Replacements in a minibinder against an ABC transporter protein

The target is an ABC transporter domain-containing protein from Bacillota.

Target sequence: MIHISSVTKRIKKQIILSNVSLCMEGIYGLVGPNGAGKTTLMKILAGLTPMNDGQVAIDGQSCTKGKYVKAPERIGYLPQDFMVYPNITVEEALDHLALLQGMMDKHKRHAAVAEAIQKVNLNGHETKKMSELSGGMRRRVGIAHLLTRKPSILLFDEPTAGLDIEERIRFRHLLKQLGSEHTIVISSHIVEDIEFLCTKIGILKQGQVLFEGTPSELKSCAEGFVWEYCIHPEELDDLIAAREVVQLLEEEDGIHARVFSQNEETGGRRVKPRLIDGYLAVVRRGGSR

Starting binder: DDEEIVEEIMEELEEALKEAEEEQEENGDDDEFDWEEIEKAFKKAKKKAKKMKNKEYREFFLYFLEKHPGYMLYLIVQRYYQKQ

This is the structural model for those sequences.
């Protein structure tokens, strides 16, 4: 469990994070638009950048020393742009990464690498070149690298970006397996990607916390004012002009549009909110409900 | 050997990080971290790494120094604070 208390970050007097307080536990989703401060907060937790004010505690123990979070043995951080030299095998990449981390004993290092490969379901792929891997497989190599140090906390920055649907399903299964032994924090600017991955969600916008709670609590923020229409394509411009549109989906029978309205909508059907509806209700209304 | 070269480089980068953090704390600078010393240390590290004999290990290490200095900094942070 990560307790973030009143964290503020400024860069040249521009406020990036403003009095941020969060309690990250289980498989936690940190969600918000690009530029909301998600990567900055992840880097603060990883000890890569200082905060100006605030405190961080891990499992009830303060990890703040001066302006830095100092818990390197507890935290594994995987940035969005994680890449290794492409003309090297999976096992060579993991061996060299472990060596960079100071694992100088060759026998212990090779054993740790083999164990990590098993934990991320890459057994059988040890001799594949990094250039031959899918984006999802490359991401699992990055996770295996983190696991060789046996952290209690895993921080993944935009880990679902660029994955197709099959790769996202496999990643979901991996997270469920790891979630029994780790606190996992995932950042995303796409709320649908984290809906079935995360048990708790925090929403950031412009460096401020707009929401923290369960997926069910987030959905309830849009309860009672989500409507659905099925319209012809020629009606689309009129609908967009007249309504607060949440989502559009083309189907064989027309365009299915989801809209926000507190009034009864003639020609539409009131529907149960989805996570995206709750997210947009919070982000567009500044967290008031 | 190449493992010793890498370890020497990593220790020098750790020292550069330590000095940059101490300077920031002593000067009481708002939130500006002096990246110039770390950038200089990275340039020296690349020159030393080019002397490594194993081609694949050399290219692996140079790849990180040149293409992913942010992740290399993360690895240095982890190593430095684990050694206490």
């Amino acid at each position: 469990m990560i307790h973030i208390s009143s964290v503020t970050k400024r860069i040249k007097k521009q406020i990036i994070l403003s009095n941020v307080s969060l309690c990250m536990e289980g498989i936690y989703g940190l969600v918000g638009p690009n530029g909301a401060g998600k990567t900055t907060l992840m880097k603060i937790l990883a000890g890569l950048t200082p905060m100006n004010d605030g405190q961080v505690a891990i499992d009830g123990q303060s990890c703040t020393k001066g302006k830095y979070v100092k818990a390197p043995e507890r935290i594994g951080y995987l940035p969005q742009d994680f890449m290794v030299y492409p003309n090297i095998t999976v096992e060579e990449a993991l061996d060299h990464l472990a060596l960079l981390q100071g694992m100088m004993d060759k026998h212990k290092r090779h054993a740790a690498v083999a164990e990590a490969i098993q934990k991320v379901n890459l057994n059988g792929h040890e001799t594949k070149k990094m250039s031959e891997l899918s984006g999802g497989m490359r991401r699992r190599v990055g996770i295996a690298h983190l696991l060789t140090r046996k952290p209690s906390i895993l921080l993944f920055d935009e880990p679902t970006a660029g994955l197709d649907i099959e790769e996202r399903i496999r990643f979901r299964h991996l997270l469920k397996q790891l979630g029994s032994e780790h606190t996992i924090v995932i950042s995303s600017h796409i709320v649908e990607d984290i809906e079935f991955l995360c048990t708790k969600i925090g929403i950031l916008k412009q460096g401020q916390v707009l929401f923290e709670g369960t997926p069910s609590e987030l959905k309830s923020c849009a309860e009672g004012f989500v409507w659905e229409y099925c319209i012809h394509p020629e009606e689309l411009d009129d609908l967009i002009a007249a309504r607060e549109v949440v989502q559009l989906l083309e189907e064989e029978d027309g365009i299915h549009a989801r809209v926000f309205s507190q009034n009864e909508e003639t020609g539409g059907r009131r529907v149960k909110p989805r996570l995206i509806d709750g997210y947009l209700a919070v982000v567009r209304r500044g967290g008031s409900r | 050997d190449d493992e010793e070269i890498v370890e020497e480089i990593m220790e020098e980068l750790e020292e550069a990080l330590k000095e940059a953090e101490e300077e920031q704390e002593e000067n009481g600078d708002d939130d500006e971290f002096d990246w110039e010393e770390i950038e200089k240390a990275f340039k020296k590290a690349k020159k030393k790494a080019k002397k490594m004999k194993n081609k694949e290990y050399r290219e692996f290490f140079l790849y990180f120094l040149e293409k992913h200095p942010g992740y290399m900094l993360y690895l240095i942070v982890q190593r430095y604070y684990q050694k206490q």

All structures and effects come from computational prediction, and none is confirmed by experiment.

Step 1. The template is the best design so far, initially the starting binder. Do E3L and Y74L strengthen or weaken its complex with the target?

Result: They are predicted to weaken it. In binder helix 1, L3 gives up a salt bridge to target R109. In helix 4, L74 still meets target L48 and Y77 but loses target A46 and the tyrosine's backbone hydrogen bonds. Either replacement could be responsible.

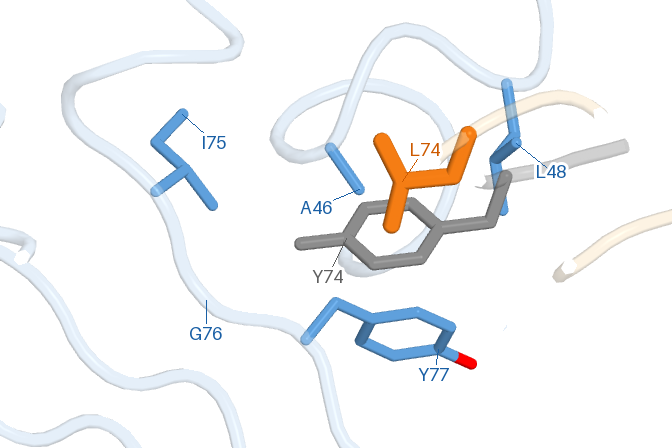
Y74L beside target A46, L48 and Y77, with the old side chain gray, the new one orange and target residues blue. Each close-up shows one of several predicted models, with close polar atoms joined by dashes; only those that persist from model to model count as bonds in the text.

Step 2. Should we worry that E3L and Y63G might harm binding?

Result: Yes, binding is predicted to worsen greatly. The salt bridge goes again. In helix 3, Y63 lies against target V84, Y85 and P86, whereas glycine makes no lasting contact. Losing that ring is a plausible cause, and glycine also tends to destabilize helices.

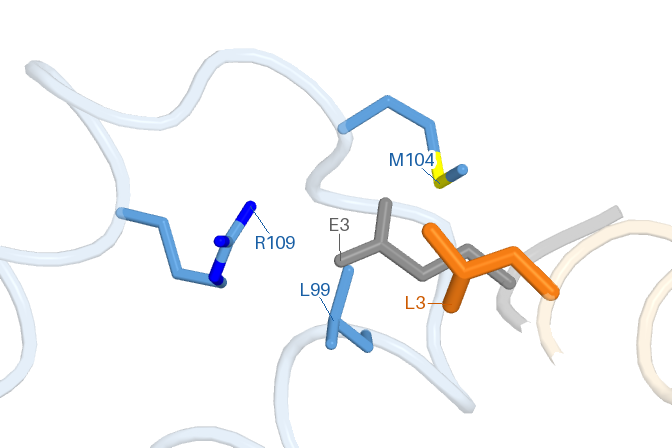
E3L near target L99, M104 and R109.

Step 3. If we introduce Q24M and D31E, does binding go down?

Result: No, it holds steady in the model. Q24 in helix 1 and D31 in a loop only graze the target. M24 settles against target P50, while E31 finds no stable partner, suggesting that little depends on these contacts.

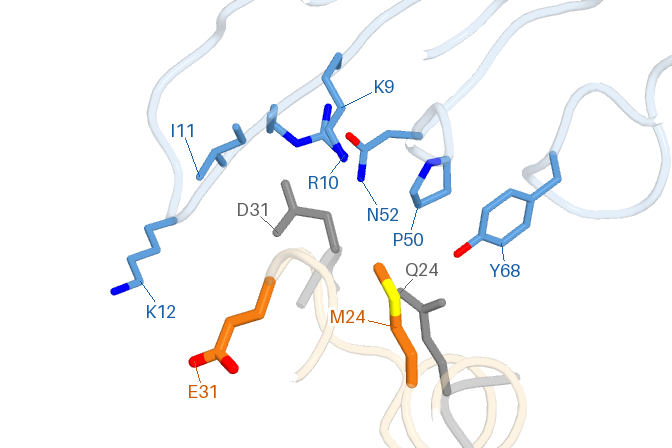
Q24M and D31E near target R10, I11, K12, P50 and Y68.

Step 4. Do E3H and D31E strengthen or weaken the complex?

Result: Neither, by prediction. H3 touches target L99 and M104 without the salt bridge to R109, so that bridge appears dispensable here, though a new one between binder E32 and target K12 may compensate. E31 again has no lasting contact.

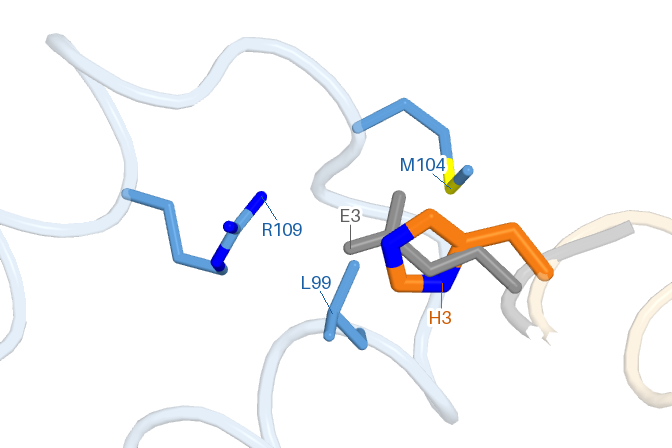
E3H near target L99, M104 and R109.

Step 5. Is there reason to fear that E21W and Y71T impair binding?

Result: No, they seem to leave predicted binding alone. In helix 1, W21 adds a hydrogen bond to its contact with target Y68. In helix 4, the smaller T71 keeps target F82 but loses P79 and the hydrogen bond to H145. A gain may be masking a loss.

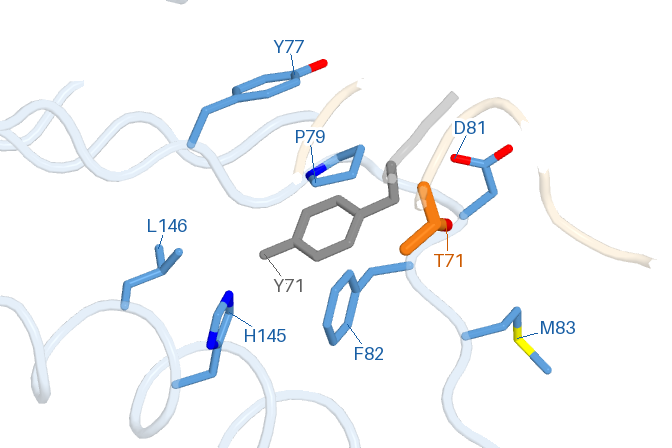
Y71T among target P79, F82 and H145.

Step 6. Does binding drop with Y63D and R79M?

Result: Yes, the computed drop is large. D63 retains only target Y85 and places a charge by a largely nonpolar patch. In helix 4, M79 loses the arginine's packing and backbone hydrogen bond with target L100. Both removals of the ring at 63 accompany large losses, although neither is tested alone.

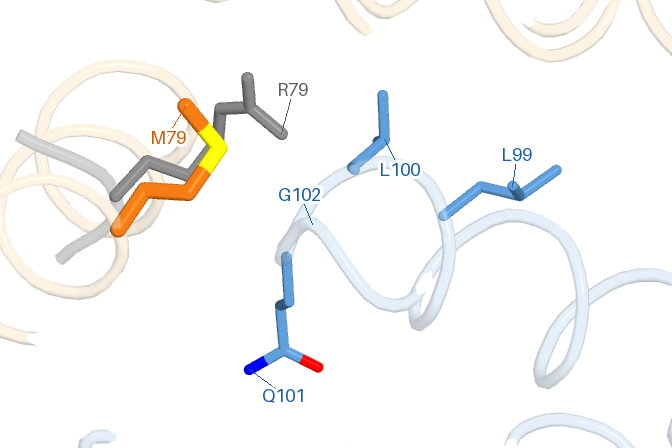
R79M beside target L100 and Q101.

Step 7. Is the complex stronger or weaker with L75T and Y81Q?

Result: It is predicted to be about the same. Both sit in helix 4. T75 preserves the leucine's contacts with target L100 and Q101. Q81 still rests against target K70 and P72, trading a hydrogen bond to K70 for one to the V69 backbone. Retained packing probably explains the tolerance.

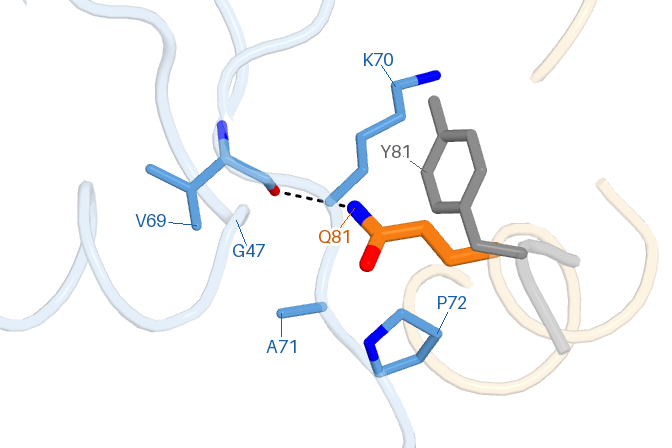
Y81Q beside target V69, K70 and P72.

Step 8. Should we be concerned about E7D and Y63F?

Result: No, modelled binding hardly changes. D7 in helix 1 makes firmer contact with target M104. F63 covers target V84, Y85 and P86 as tyrosine does, and adds M83. Position 63 thus seems to need its ring but not its hydroxyl.

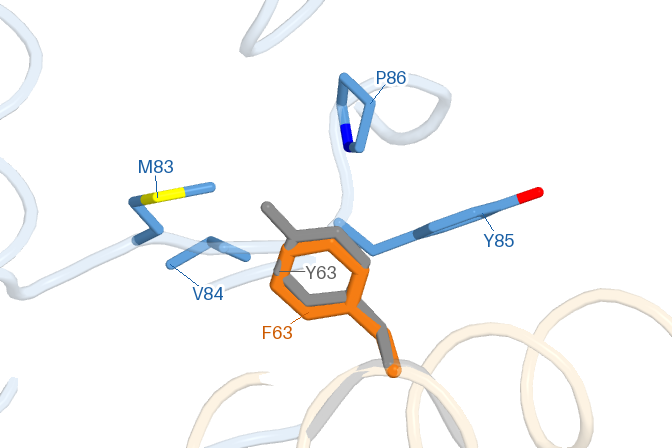
Y63F against target M83, V84, Y85 and P86.

Step 9. If we make F61I and L75D, does binding fall?

Result: Yes, it is predicted to fall. F61 in helix 3 leans on target L100, which isoleucine scarcely reaches. D75 forms a hydrogen bond with target Q101 but also leaves L100, unlike the earlier threonine. Uncovering this hydrophobic residue from two sides is a likely cost.

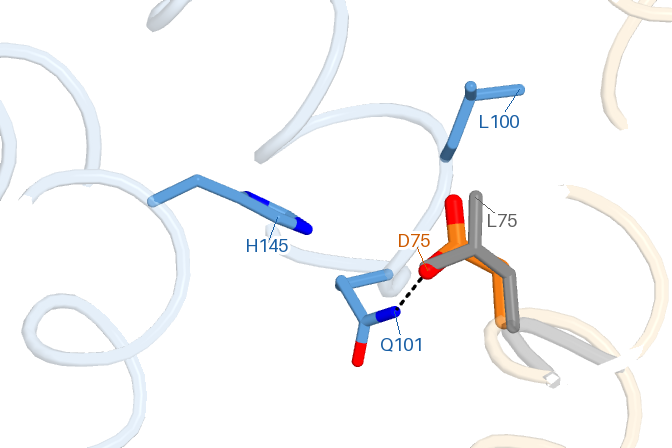
L75D near target L100 and Q101.

Step 10. Do F64R and Y74E tighten or loosen the complex?

Result: They loosen it greatly in the prediction. In helix 3, R64 keeps target L97 but loses V84. E74 keeps target L48 but loses A46, Y77 and the backbone hydrogen bonds. Each puts a charge where a ring meets nonpolar surface, probably paying to shed water with no opposite charge in reach.

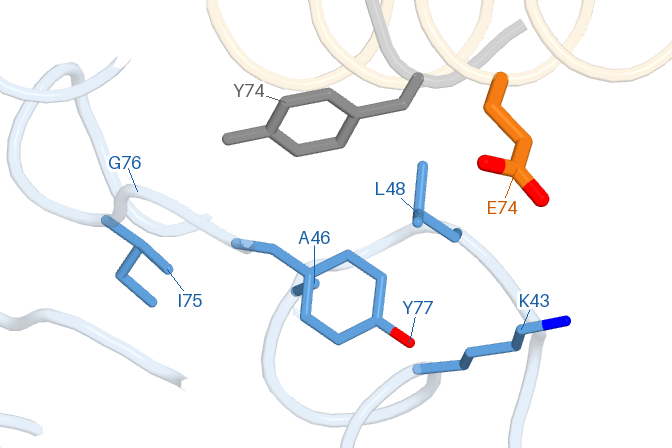
Y74E near target A46, L48 and Y77.

Step 11. Should we worry that Y74F and Q82A might damage binding?

Result: No, they are predicted to enhance it, and this design becomes the template. F74 keeps target A46, L48 and Y77 without the tyrosine's hydrogen bonds. Set beside leucine and glutamate, this suggests that the ring is what matters. In helix 4, A82 exchanges a hydrogen bond to target R149 for packing against P72. The gain belongs to the pair.

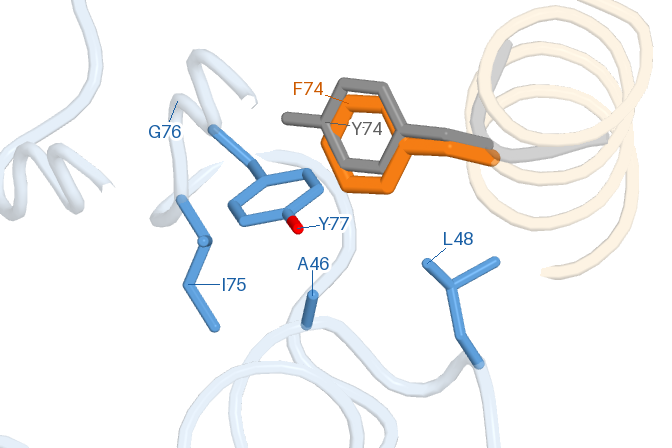
Y74F against target A46, L48 and Y77.

Step 12. Does binding go down with F60L and Q78A?

Result: Yes, computed binding drops sharply. F60 in helix 3 nestles among target V84, Y85, I88, H96, L97 and L100, and leucine loses V84, L97 and L100. In helix 4, A78 cannot make the glutamine's hydrogen bonds to the backbone of target P72 and I75. An underfilled pocket and a lost polar anchor may both contribute.

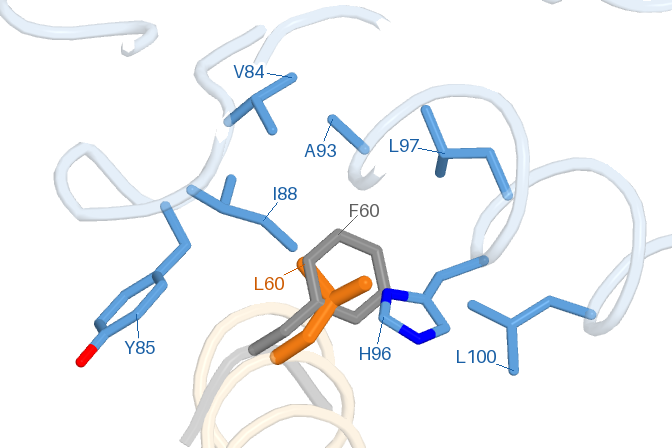
F60L among target V84, Y85, I88, H96, L97 and L100.

Step 13. Do E3D and E21L strengthen or weaken the complex?

Result: They are predicted to strengthen it, and both join Y74F and Q82A in the template. The shorter D3 keeps target L99 and the salt bridge to R109 while no longer sitting close to the like charge of target D95. L21 swaps the template's salt bridge with target K70 for packing against Y68. Reduced repulsion, nonpolar contact or both could explain the gain.

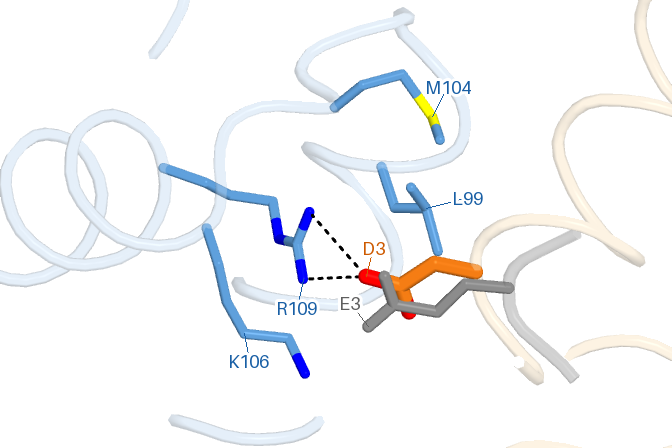
E3D near target L99 and R109.

Step 14. Is there reason to fear H68Q and L73Y?

Result: No, predicted binding stays much the same. In the loop before helix 4, Q68 preserves the histidine's contacts with target F82 and M83, adding a hydrogen bond to the D81 backbone. Within that helix, Y73 touches target L48 just as leucine does, so its extra bulk seems to offer little.

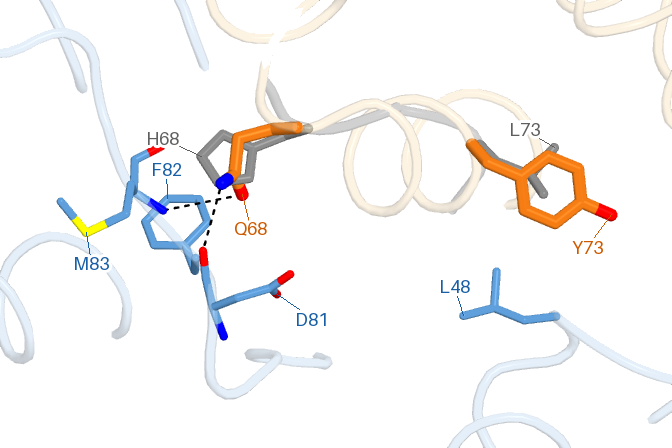
H68Q and L73Y near target L48, D81, F82 and M83.

Step 15. If we introduce F61L and Y81K, does binding decline?

Result: Yes, it declines in the model. F61 now contacts target H96 and L100, but leucine, like isoleucine earlier, only brushes L100. K81 keeps target K70 and P72 and bonds to the G47 backbone. The missing ring at 61 is a recurring suspect, though lysine beside target K70 may also be unfavorable.

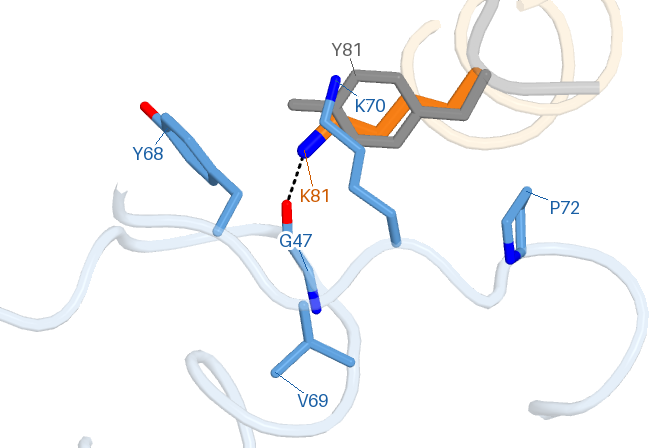
Y81K near target G47, K70 and P72.

Step 16. Is the complex stronger or weaker with D3V and L21I?

Result: Weaker, by prediction. V3 loses the salt bridge to target R109 and most contact with L99, while I21 still meets target Y68. Since histidine at 3 is tolerated without the bridge, the lost packing may matter too, as may the poorer helix propensity of two beta-branched residues.

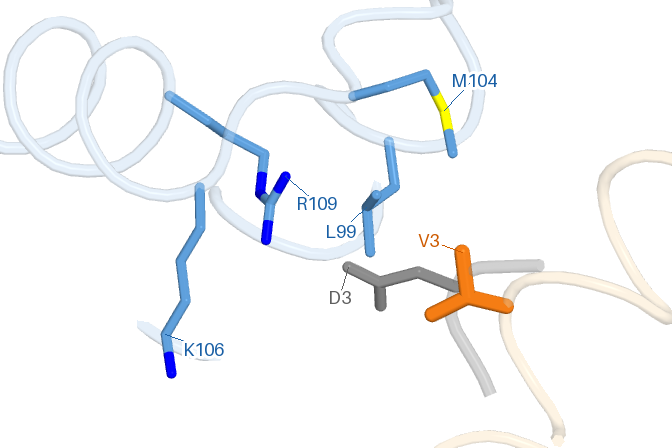
D3V near target L99, M104 and R109.

Step 17. Should we worry about F33G and E56L?

Result: Yes, binding is expected to worsen. Glycine removes the loop's contact with target Y68, and binder L21 loses that partner too. In helix 3, position 56 only skims target Y85, N87 and I88 with either side chain. This points tentatively to F33.

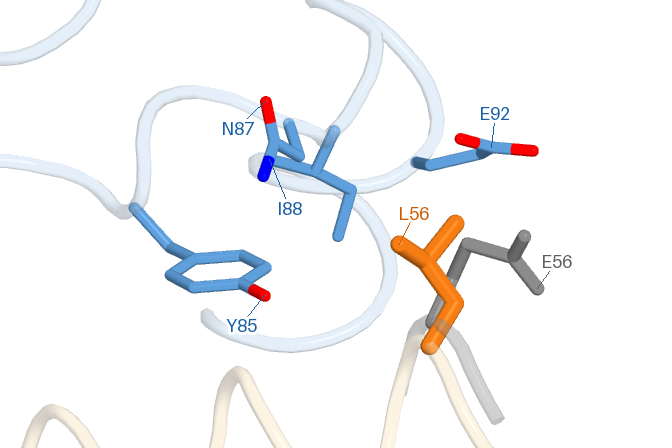
E56L near target Y85, N87, I88 and E92.

The best design is the template from step 13, carrying E3D, E21L, Y74F and Q82A. It is predicted to bind far better than the start, with a confidently modelled interface.

Final binder: DDDEIVEEIMEELEEALKEALEEQEENGDDDEFDWEEIEKAFKKAKKKAKKMKNKEYREFFLYFLEKHPGYMLFLIVQRYYAKQ

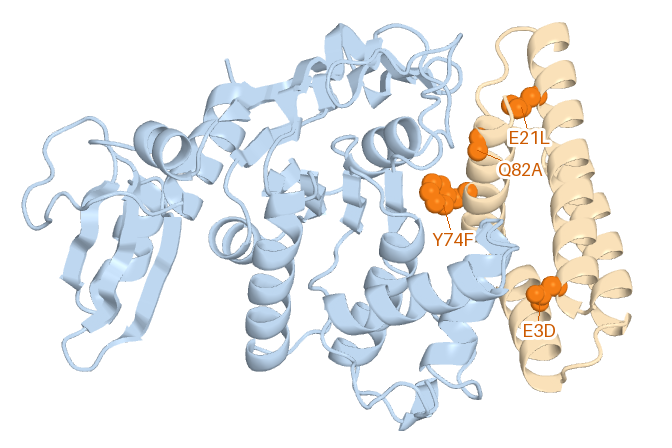
The final complex, with the target pale blue, the binder pale orange and side chains that differ from the start as orange spheres.

For this target, the predictions favor aromatic coverage of nonpolar surfaces, with the caution that every replacement is tested in a pair. In binder helix 3, they favor F60 in the pocket around target I88, H96 and L97, F61 against target L100, phenylalanine or tyrosine at 63 over target V84 and Y85, and F64 against target L97. In helix 4, they favor phenylalanine at 74 against target A46, L48 and Y77, together with alanine at 82, an uncharged residue at 75 that reaches target L100, and retention of Q78 and R79 as hydrogen-bond donors to the target backbone.

At the edges, they favor aspartate at binder position 3 near target R109, with L21 and F33 against target Y68. Binder positions 24, 31, 68, 71 and 73 appear tolerant of the replacements tried. The predictions argue against shrinking the rings at 33, 60, 61, 63, 64 and 74, and against placing charges on the nonpolar patches, even when a new hydrogen bond comes with them.